Our starting design was a 68-residue minibinder that lay with its third strand paired against a strand of the target, extending a sheet across the interface. The target was TilS, the tRNA lysidine(34) synthetase from Bacillota, or possibly just one domain of it.

The target sequence: MQVFPIKVGQTQIINHRKFSLLEDERSFTLTVENTPHEITLRTRRSGDKLLLSNGQHQKLSKRFINEKIPEYERDNYLILLFDNQIVWVEKIYNMSDYLKKGSKHYKIKLD

The starting design: NEVSLSEFELSIARGRDRRGDPVLIVGLSVPKYGVNVYMVVPAGSDLRAVIREMEREAREAVREILAQ

Predicted structure:
Amino acid sequence: MQVFPIKVGQTQIINHRKFSLLEDERSFTLTVENTPHEITLRTRRSGDKLLLSNGQHQKLSKRFINEKIPEYERDNYLILLFDNQIVWVEKIYNMSDYLKKGSKHYKIKLD
Amino acid sequence: NEVSLSEFELSIARGRDRRGDPVLIVGLSVPKYGVNVYMVVPAGSDLRAVIREMEREAREAVREILAQ
Repeated sequence: MQVFPIKVGQTQIINHRKFSLLEDERSFTLTVENTPHEITLRTRRSGDKLLLSNGQHQKLSKRFINEKIPEYERDNYLILLFDNQIVWVEKIYNMSDYLKKGSKHYKIKLD
Repeated sequence: NEVSLSEFELSIARGRDRRGDPVLIVGLSVPKYGVNVYMVVPAGSDLRAVIREMEREAREAVREILAQ
């Protein structure tokens, strides 16, 4: 597990890939109810779980299998957490697809 | 506007990849512009070459910010 410190508005370059997280009311990919106190960008950790509709969870390991992602690639996937809650996993999960609530809008850029 | 050498902050930490092989986590940041560069490399890597590449990436990112 690798952890990369992040703040809103900063530019992160991780193994030649540029990541940024911006507040953006007009062009956003993530909506949450409250401004997070802590923002974490990291790679996967044993026991990671994804929140779905109605409070159910799915193991991140199961999501990787379902998305047919080889084991060798999984440690390269970036995971964004707000206050220790996984809100986004590169290419395969966005919490806003399951919980469509809130007035705080963020644009996630990765390339 | 070039970034002076004194505006860079360097960090190096030891770690292991998923296979248990030793790695270095190299960070190079330019706090004035909110630019952070990270590289995870094998422990035997040529750090001079790694840091030089990271500096180039950081300077490019700063130039991009200043061009906005």

Binder residues G34, N36 and Y38 made backbone hydrogen bonds with the target's T11, I13 and N15. From the binder's helix, E57 reached the target's I13 and H16, and E64 its K18. Off to one side, the binder's loop residue R18 formed salt bridges with the target's E71 and D75.

Nothing here was tested at the bench: structures and effects on binding alike came from a model. Each step made one mutation in the best design so far, the incumbent, and was judged against it.

We began with A13R, in the binder's first strand, where alanine had no lasting contact with the target. Predicted affinity increased, and this design became the incumbent. The arginine hydrogen-bonded to the backbone of the target's V3, though the benefit may have come more generally from having a long, positively charged side chain there.

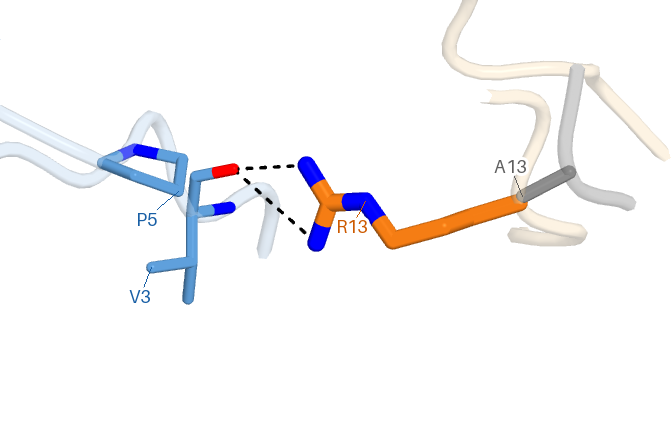
A13R beside the target's V3 and P5, with the old side chain in gray, the new one in orange and target residues in blue. Dashes in these pictures mark polar contacts in a single prediction; a bond that most other predictions lack is treated as absent in the text.

Next came Y38H, in the pairing strand. The tyrosine rested against the target's F4, P5 and I14 and hydrogen-bonded to the backbone of P5. Predicted binding was reduced, so tyrosine stayed. Histidine found a hydrogen bond to the target's Q12 but let go of P5, while the binder's R16 and V40 lost their contacts with the target's Q2 and F4. A more polar residue, less inclined to form strands, probably suited this greasy patch less well.

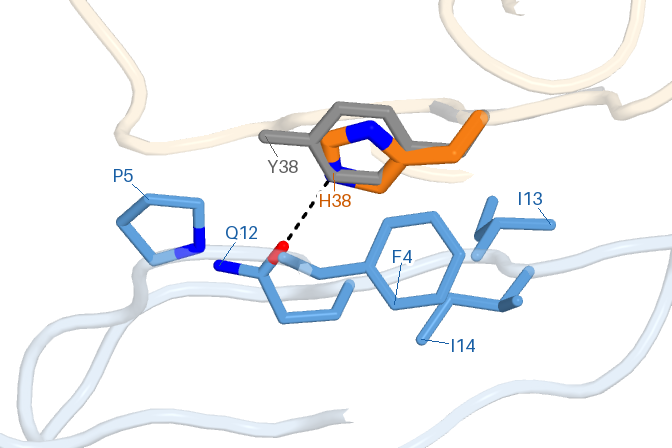
Y38H with the target's F4, P5, Q12, I13 and I14.

Two residues back lay the site of N36G. Besides pairing through its backbone, the asparagine hydrogen-bonded to the target's Q10 and Q12 and packed against Q12. The result was a large predicted loss, and the mutation was dropped. Glycine preserved the pairing and bonded to Q12 through its backbone, but had no side chain to offer either glutamine. Its flexibility may also have loosened the strand.

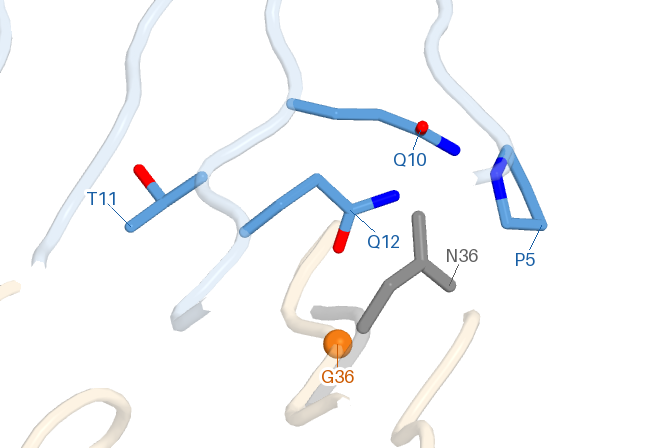
N36G with the target's P5, Q10, T11 and Q12.

R13K revisited the binder arginine that bonded to the backbone of the target's V3. Predicted binding was essentially unchanged, and arginine remained. Lysine made no stable contact at all, which suggested that the hydrogen bond mattered less than the length or charge the two residues share.

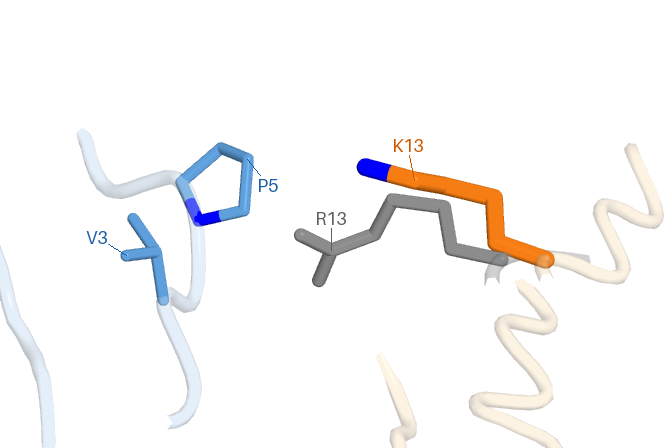
R13K near the target's V3 and P5.

In the binder's second strand, V23L replaced a valine that only grazed the target's Q2. This brought a predicted gain, and leucine joined the incumbent. It too merely brushed Q2, and the binder's R16 lost a backbone hydrogen bond to that residue, so the contacts did not explain the gain.

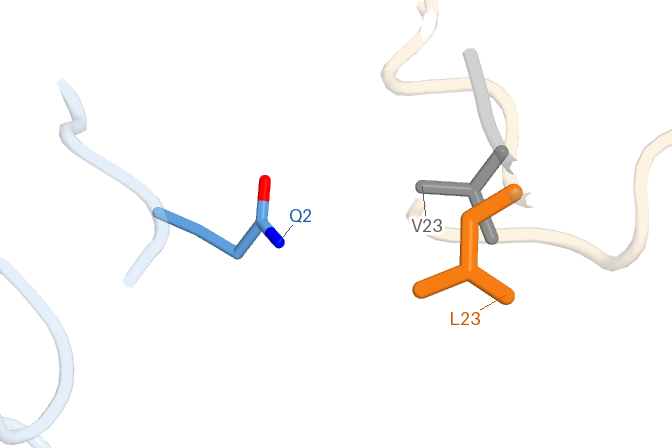
V23L beside the target's Q2.

V40Q took us back to the pairing strand, where the valine packed against the target's F4 and bonded through its backbone to N15. Predicted affinity decreased, and valine was retained. Glutamine held on to N15 but leaned on the target's Q2 instead of F4. A compact hydrophobic side chain was presumably the better neighbour for an aromatic ring.

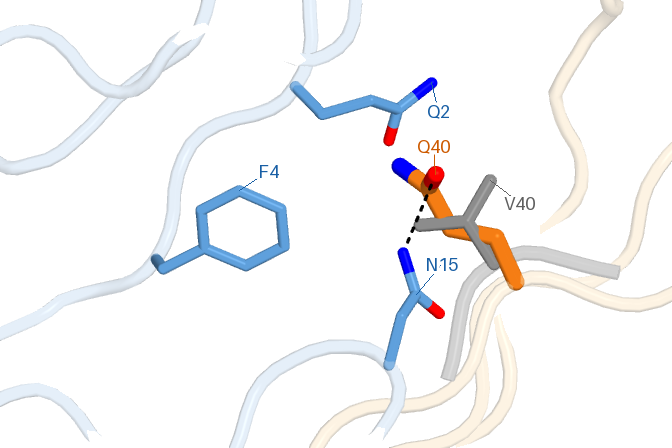
V40Q with the target's Q2, F4 and N15.

On the binder's helix, E64Q neutralized the glutamate that formed a salt bridge with the target's K18. Predicted binding stayed about the same, as did the incumbent. Glutamine scarcely reached the lysine, so the bridge seemed to be worth little, as is common for charge pairs exposed to water.

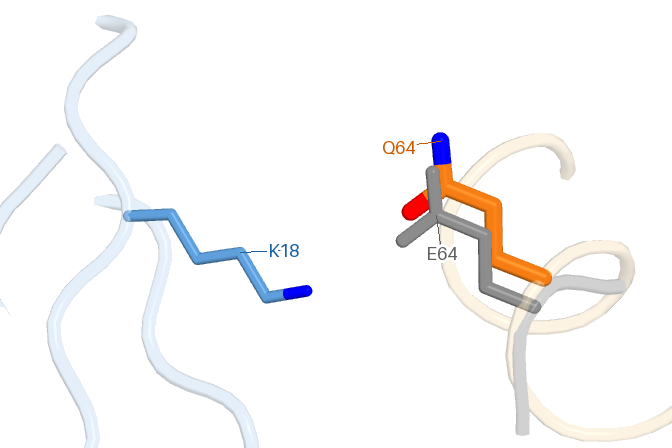
E64Q beside the target's K18.

Y38E put an acid in place of the binder tyrosine that covered the target's F4, P5 and I14. Predicted affinity decreased sharply, and tyrosine stayed. Glutamate maintained the backbone pairing but packed only against F4. The likely cost was a charge held against a nonpolar surface, with nothing there to balance it.

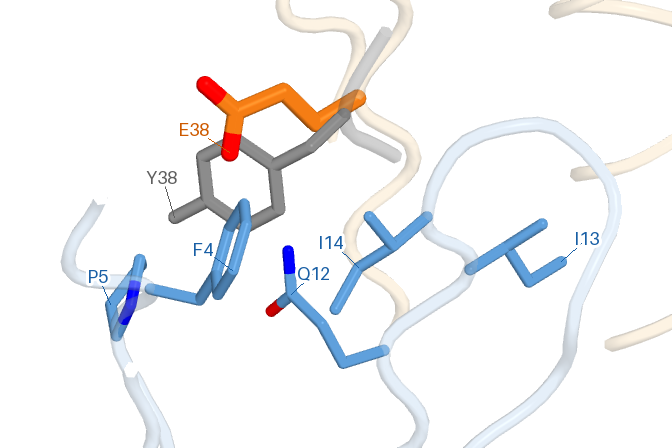
Y38E with the target's F4, P5, Q12, I13 and I14.

Near the end of the binder's helix, I65R exchanged an isoleucine that lightly touched the target's T11. There was no appreciable predicted change, and the incumbent stood. Arginine did hydrogen-bond to T11 and to the backbone of the target's G9. Perhaps those bonds only repaid the cost of displacing water and pinning down a flexible side chain.

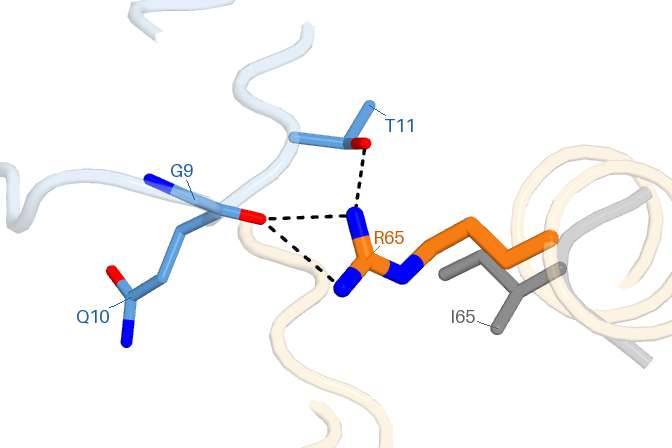
I65R with the target's G9, Q10 and T11.

G34D added a side chain early in the pairing strand, where glycine bonded backbone to backbone with the target's T11. Predicted affinity held level, so glycine was kept. Aspartate preserved that bond and settled against the target's Q10, and the binder's R16 regained its backbone bond to the target's Q2. There was apparently room here, but little to be earned with this side chain.

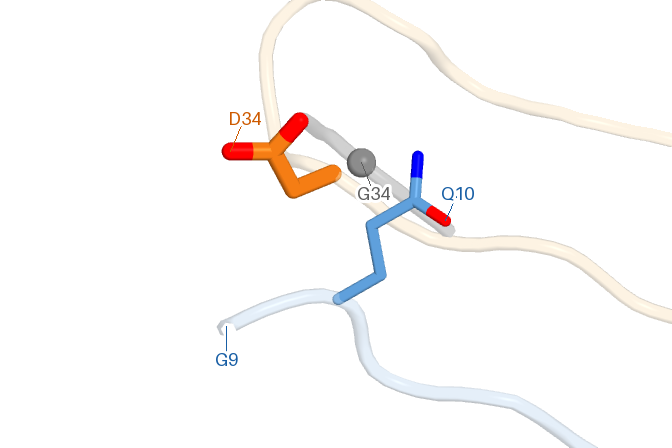
G34D next to the target's G9 and Q10.

With E64L, the binder glutamate paired with the target's K18 gave way to a hydrophobic residue. Predicted binding was unchanged, and the mutation was set aside. Leucine had no persistent target contact, although the bond between the binder's R16 and the target's Q2 reappeared. As with glutamine, the salt bridge looked dispensable.

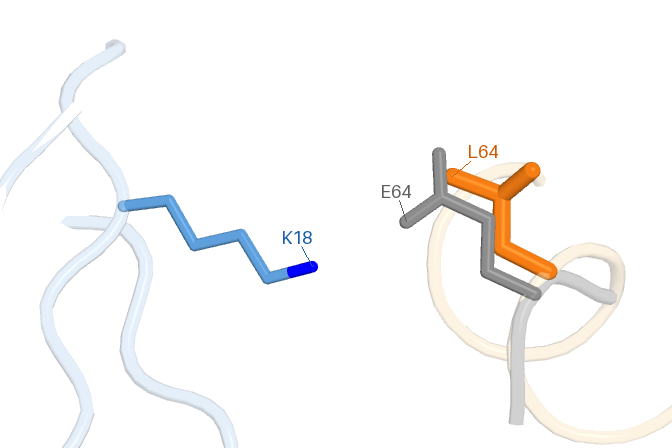
E64L beside the target's K18.

Y38N tried a small, neutral amide in place of the binder tyrosine lying over the target's F4, P5 and I14. A predicted loss followed, leaving the incumbent in place. Asparagine still paired through its backbone but packed against F4 alone, and the binder's N36 lost its hydrogen bond to the target's Q12. Asparagine is polar and a poor strand former, and either trait could have counted against it.

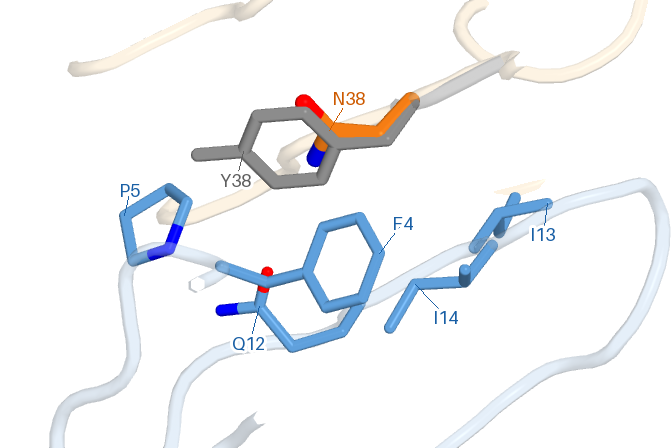
Y38N with the target's F4, P5, Q12, I13 and I14.

Out in the binder's loop, R18F replaced an arginine that packed against the target's E71 and formed a salt bridge with D75, while sitting near the like charge of R44. Predicted binding neither rose nor fell appreciably, and arginine stayed. Phenylalanine kept only the packing against E71. Losing an attraction and a repulsion together may have roughly cancelled out.

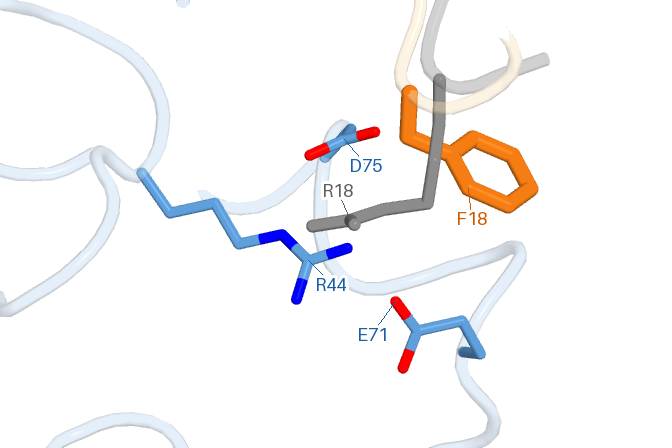
R18F with the target's R44, E71 and D75.

N1D altered the binder's first residue, which had no regular contact with the target. Predicted affinity was unaffected, and the mutation was not adopted. Aspartate made no contact either. The binder's R18 lost its salt bridge to the target's D75, another hint that this bridge contributed little.

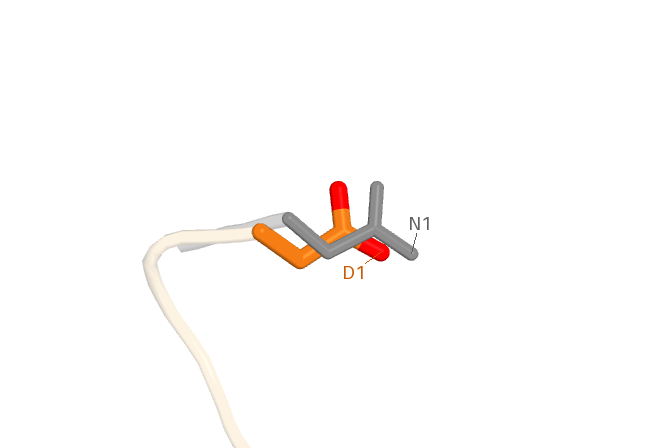
N1D, with no target residue close enough to be drawn.

Then came Y38T, replacing the binder tyrosine that packed against the target's F4, P5 and I14. Predicted binding was improved, and this became the new incumbent. Threonine kept the backbone pairing and packed only against F4, while the binder's N36 now rested against the target's P5. Glutamate and asparagine had kept the same contacts at position 38, so those contacts could not account for the difference. Plausibly, threonine's branched side chain steadied the strand and offered F4 a methyl group, while its small size let N36 settle closer.

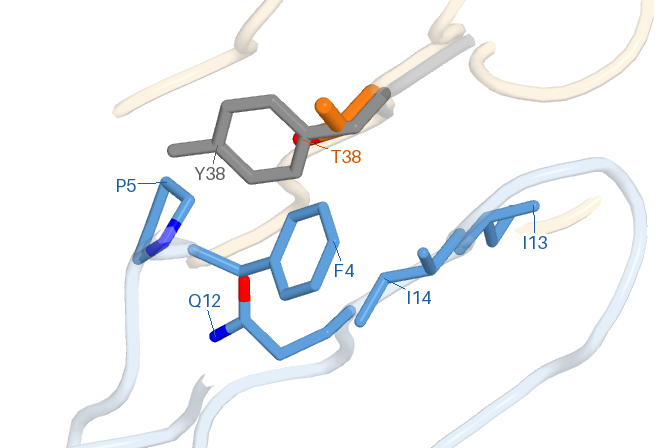
Y38T with the target's F4, P5, Q12, I13 and I14.

E57A trimmed the binder's helical glutamate that lay against the target's I13 and H16 and hydrogen-bonded to H16. The predicted loss was large, and glutamate was retained. Alanine made only glancing contact with I13 and none with H16. The longer side chain had probably served twice over, with its carbons covering the isoleucine and its carboxylate holding the histidine.

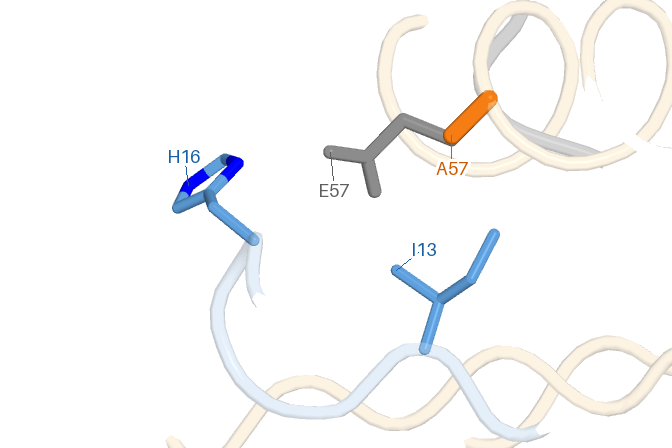
E57A with the target's I13 and H16.

N36P targeted the binder asparagine that now packed against the target's P5 and Q12, hydrogen-bonded to Q10 and Q12, and paired with T11 and I13. Predicted affinity decreased steeply, and the mutation was discarded. The model could not place this binder on the target with confidence, so there were no new contacts to read. Proline lacks a backbone amide hydrogen and distorts strands, which most likely disrupted the pairing.

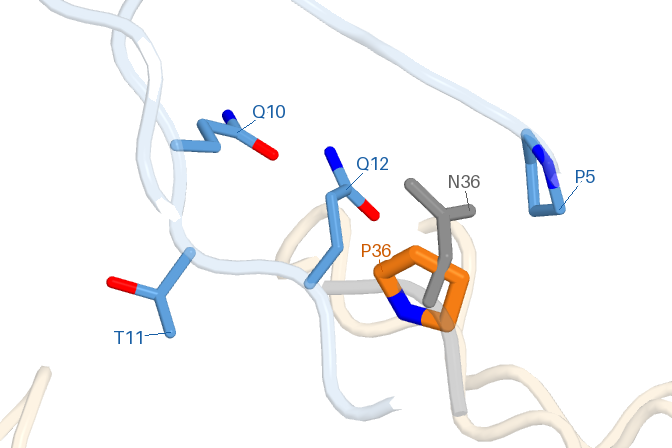
N36P with the target's P5, Q10, T11 and Q12.

N36Q lengthened that same side chain by one carbon, at the spot where asparagine bonded to the target's Q10 and Q12. Predicted binding was reduced, and asparagine stayed. Glutamine kept the pairing and the contact with the target's P5, and the binder's R16 regained its bond to the target's Q2, but the hydrogen bonds to Q10 and Q12 disappeared. The amide seemed to need asparagine's shorter reach.

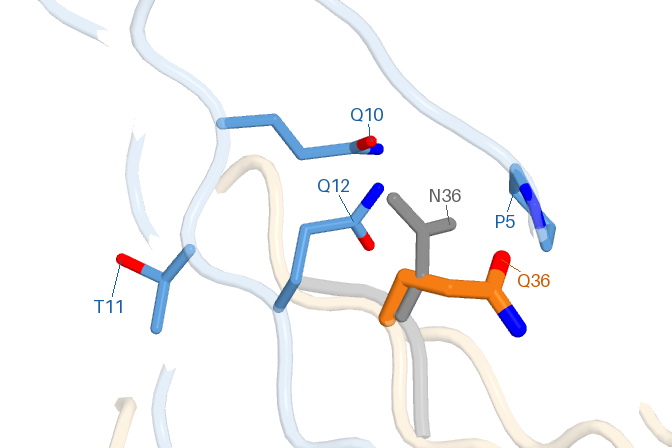
N36Q with the target's P5, Q10, T11 and Q12.

In the binder's second strand, I25F enlarged an isoleucine that packed against the target's Q2. Predicted affinity decreased, so isoleucine remained. Phenylalanine also lay against Q2, but the binder's V40 shifted from the target's F4 to Q2. The ring may have crowded its neighbour, producing the same exchange of partners seen with V40Q.

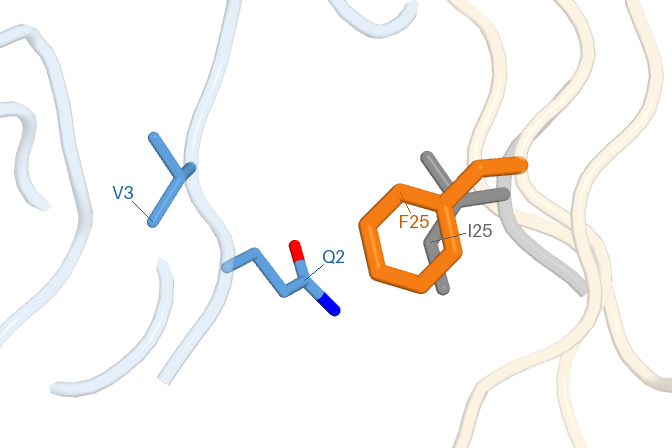
I25F beside the target's Q2 and V3.

The best design overall carried A13R, V23L and Y38T. It showed a large predicted gain over the start, and its interface was modelled with confidence.

The final design: NEVSLSEFELSIRRGRDRRGDPLLIVGLSVPKYGVNVTMVVPAGSDLRAVIREMEREAREAVREILAQ

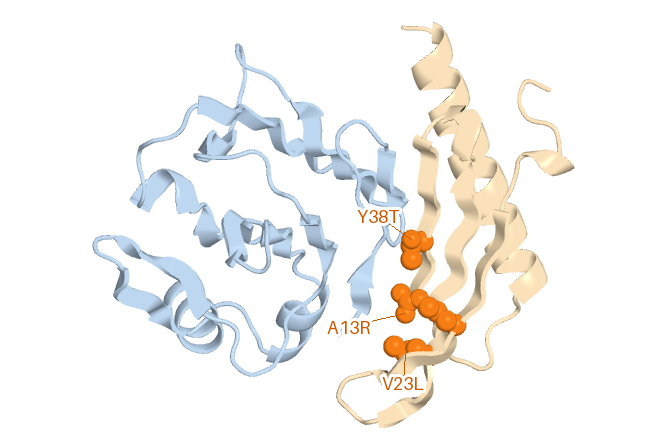
The whole final complex, with the target in pale blue, the binder in pale orange and the side chains that differ from the start as orange spheres.

So what did this target want from a binder? The predictions favored an unbroken strand paired with the target's T11, I13 and N15. On that strand, they favored asparagine at binder position 36 to meet the target's Q10 and Q12, and compact, branched side chains against its F4: threonine at binder position 38, ahead of tyrosine, and valine at 40. From the helix, they favored the binder's E57, long enough to cover the target's I13 and bond to H16. Around the edges, they preferred arginine or lysine at binder position 13, leucine at 23 and isoleucine at 25.

The choices to avoid, by these predictions, were glycine, proline or glutamine at binder position 36; histidine, asparagine and especially glutamate at 38; glutamine at 40; phenylalanine at 25; and alanine at 57. Outlying salt bridges and added hydrogen bonds at binder positions 18, 64 and 65 made little difference to predicted binding, which rested mainly on the paired strand and the side chains fitted closely around it.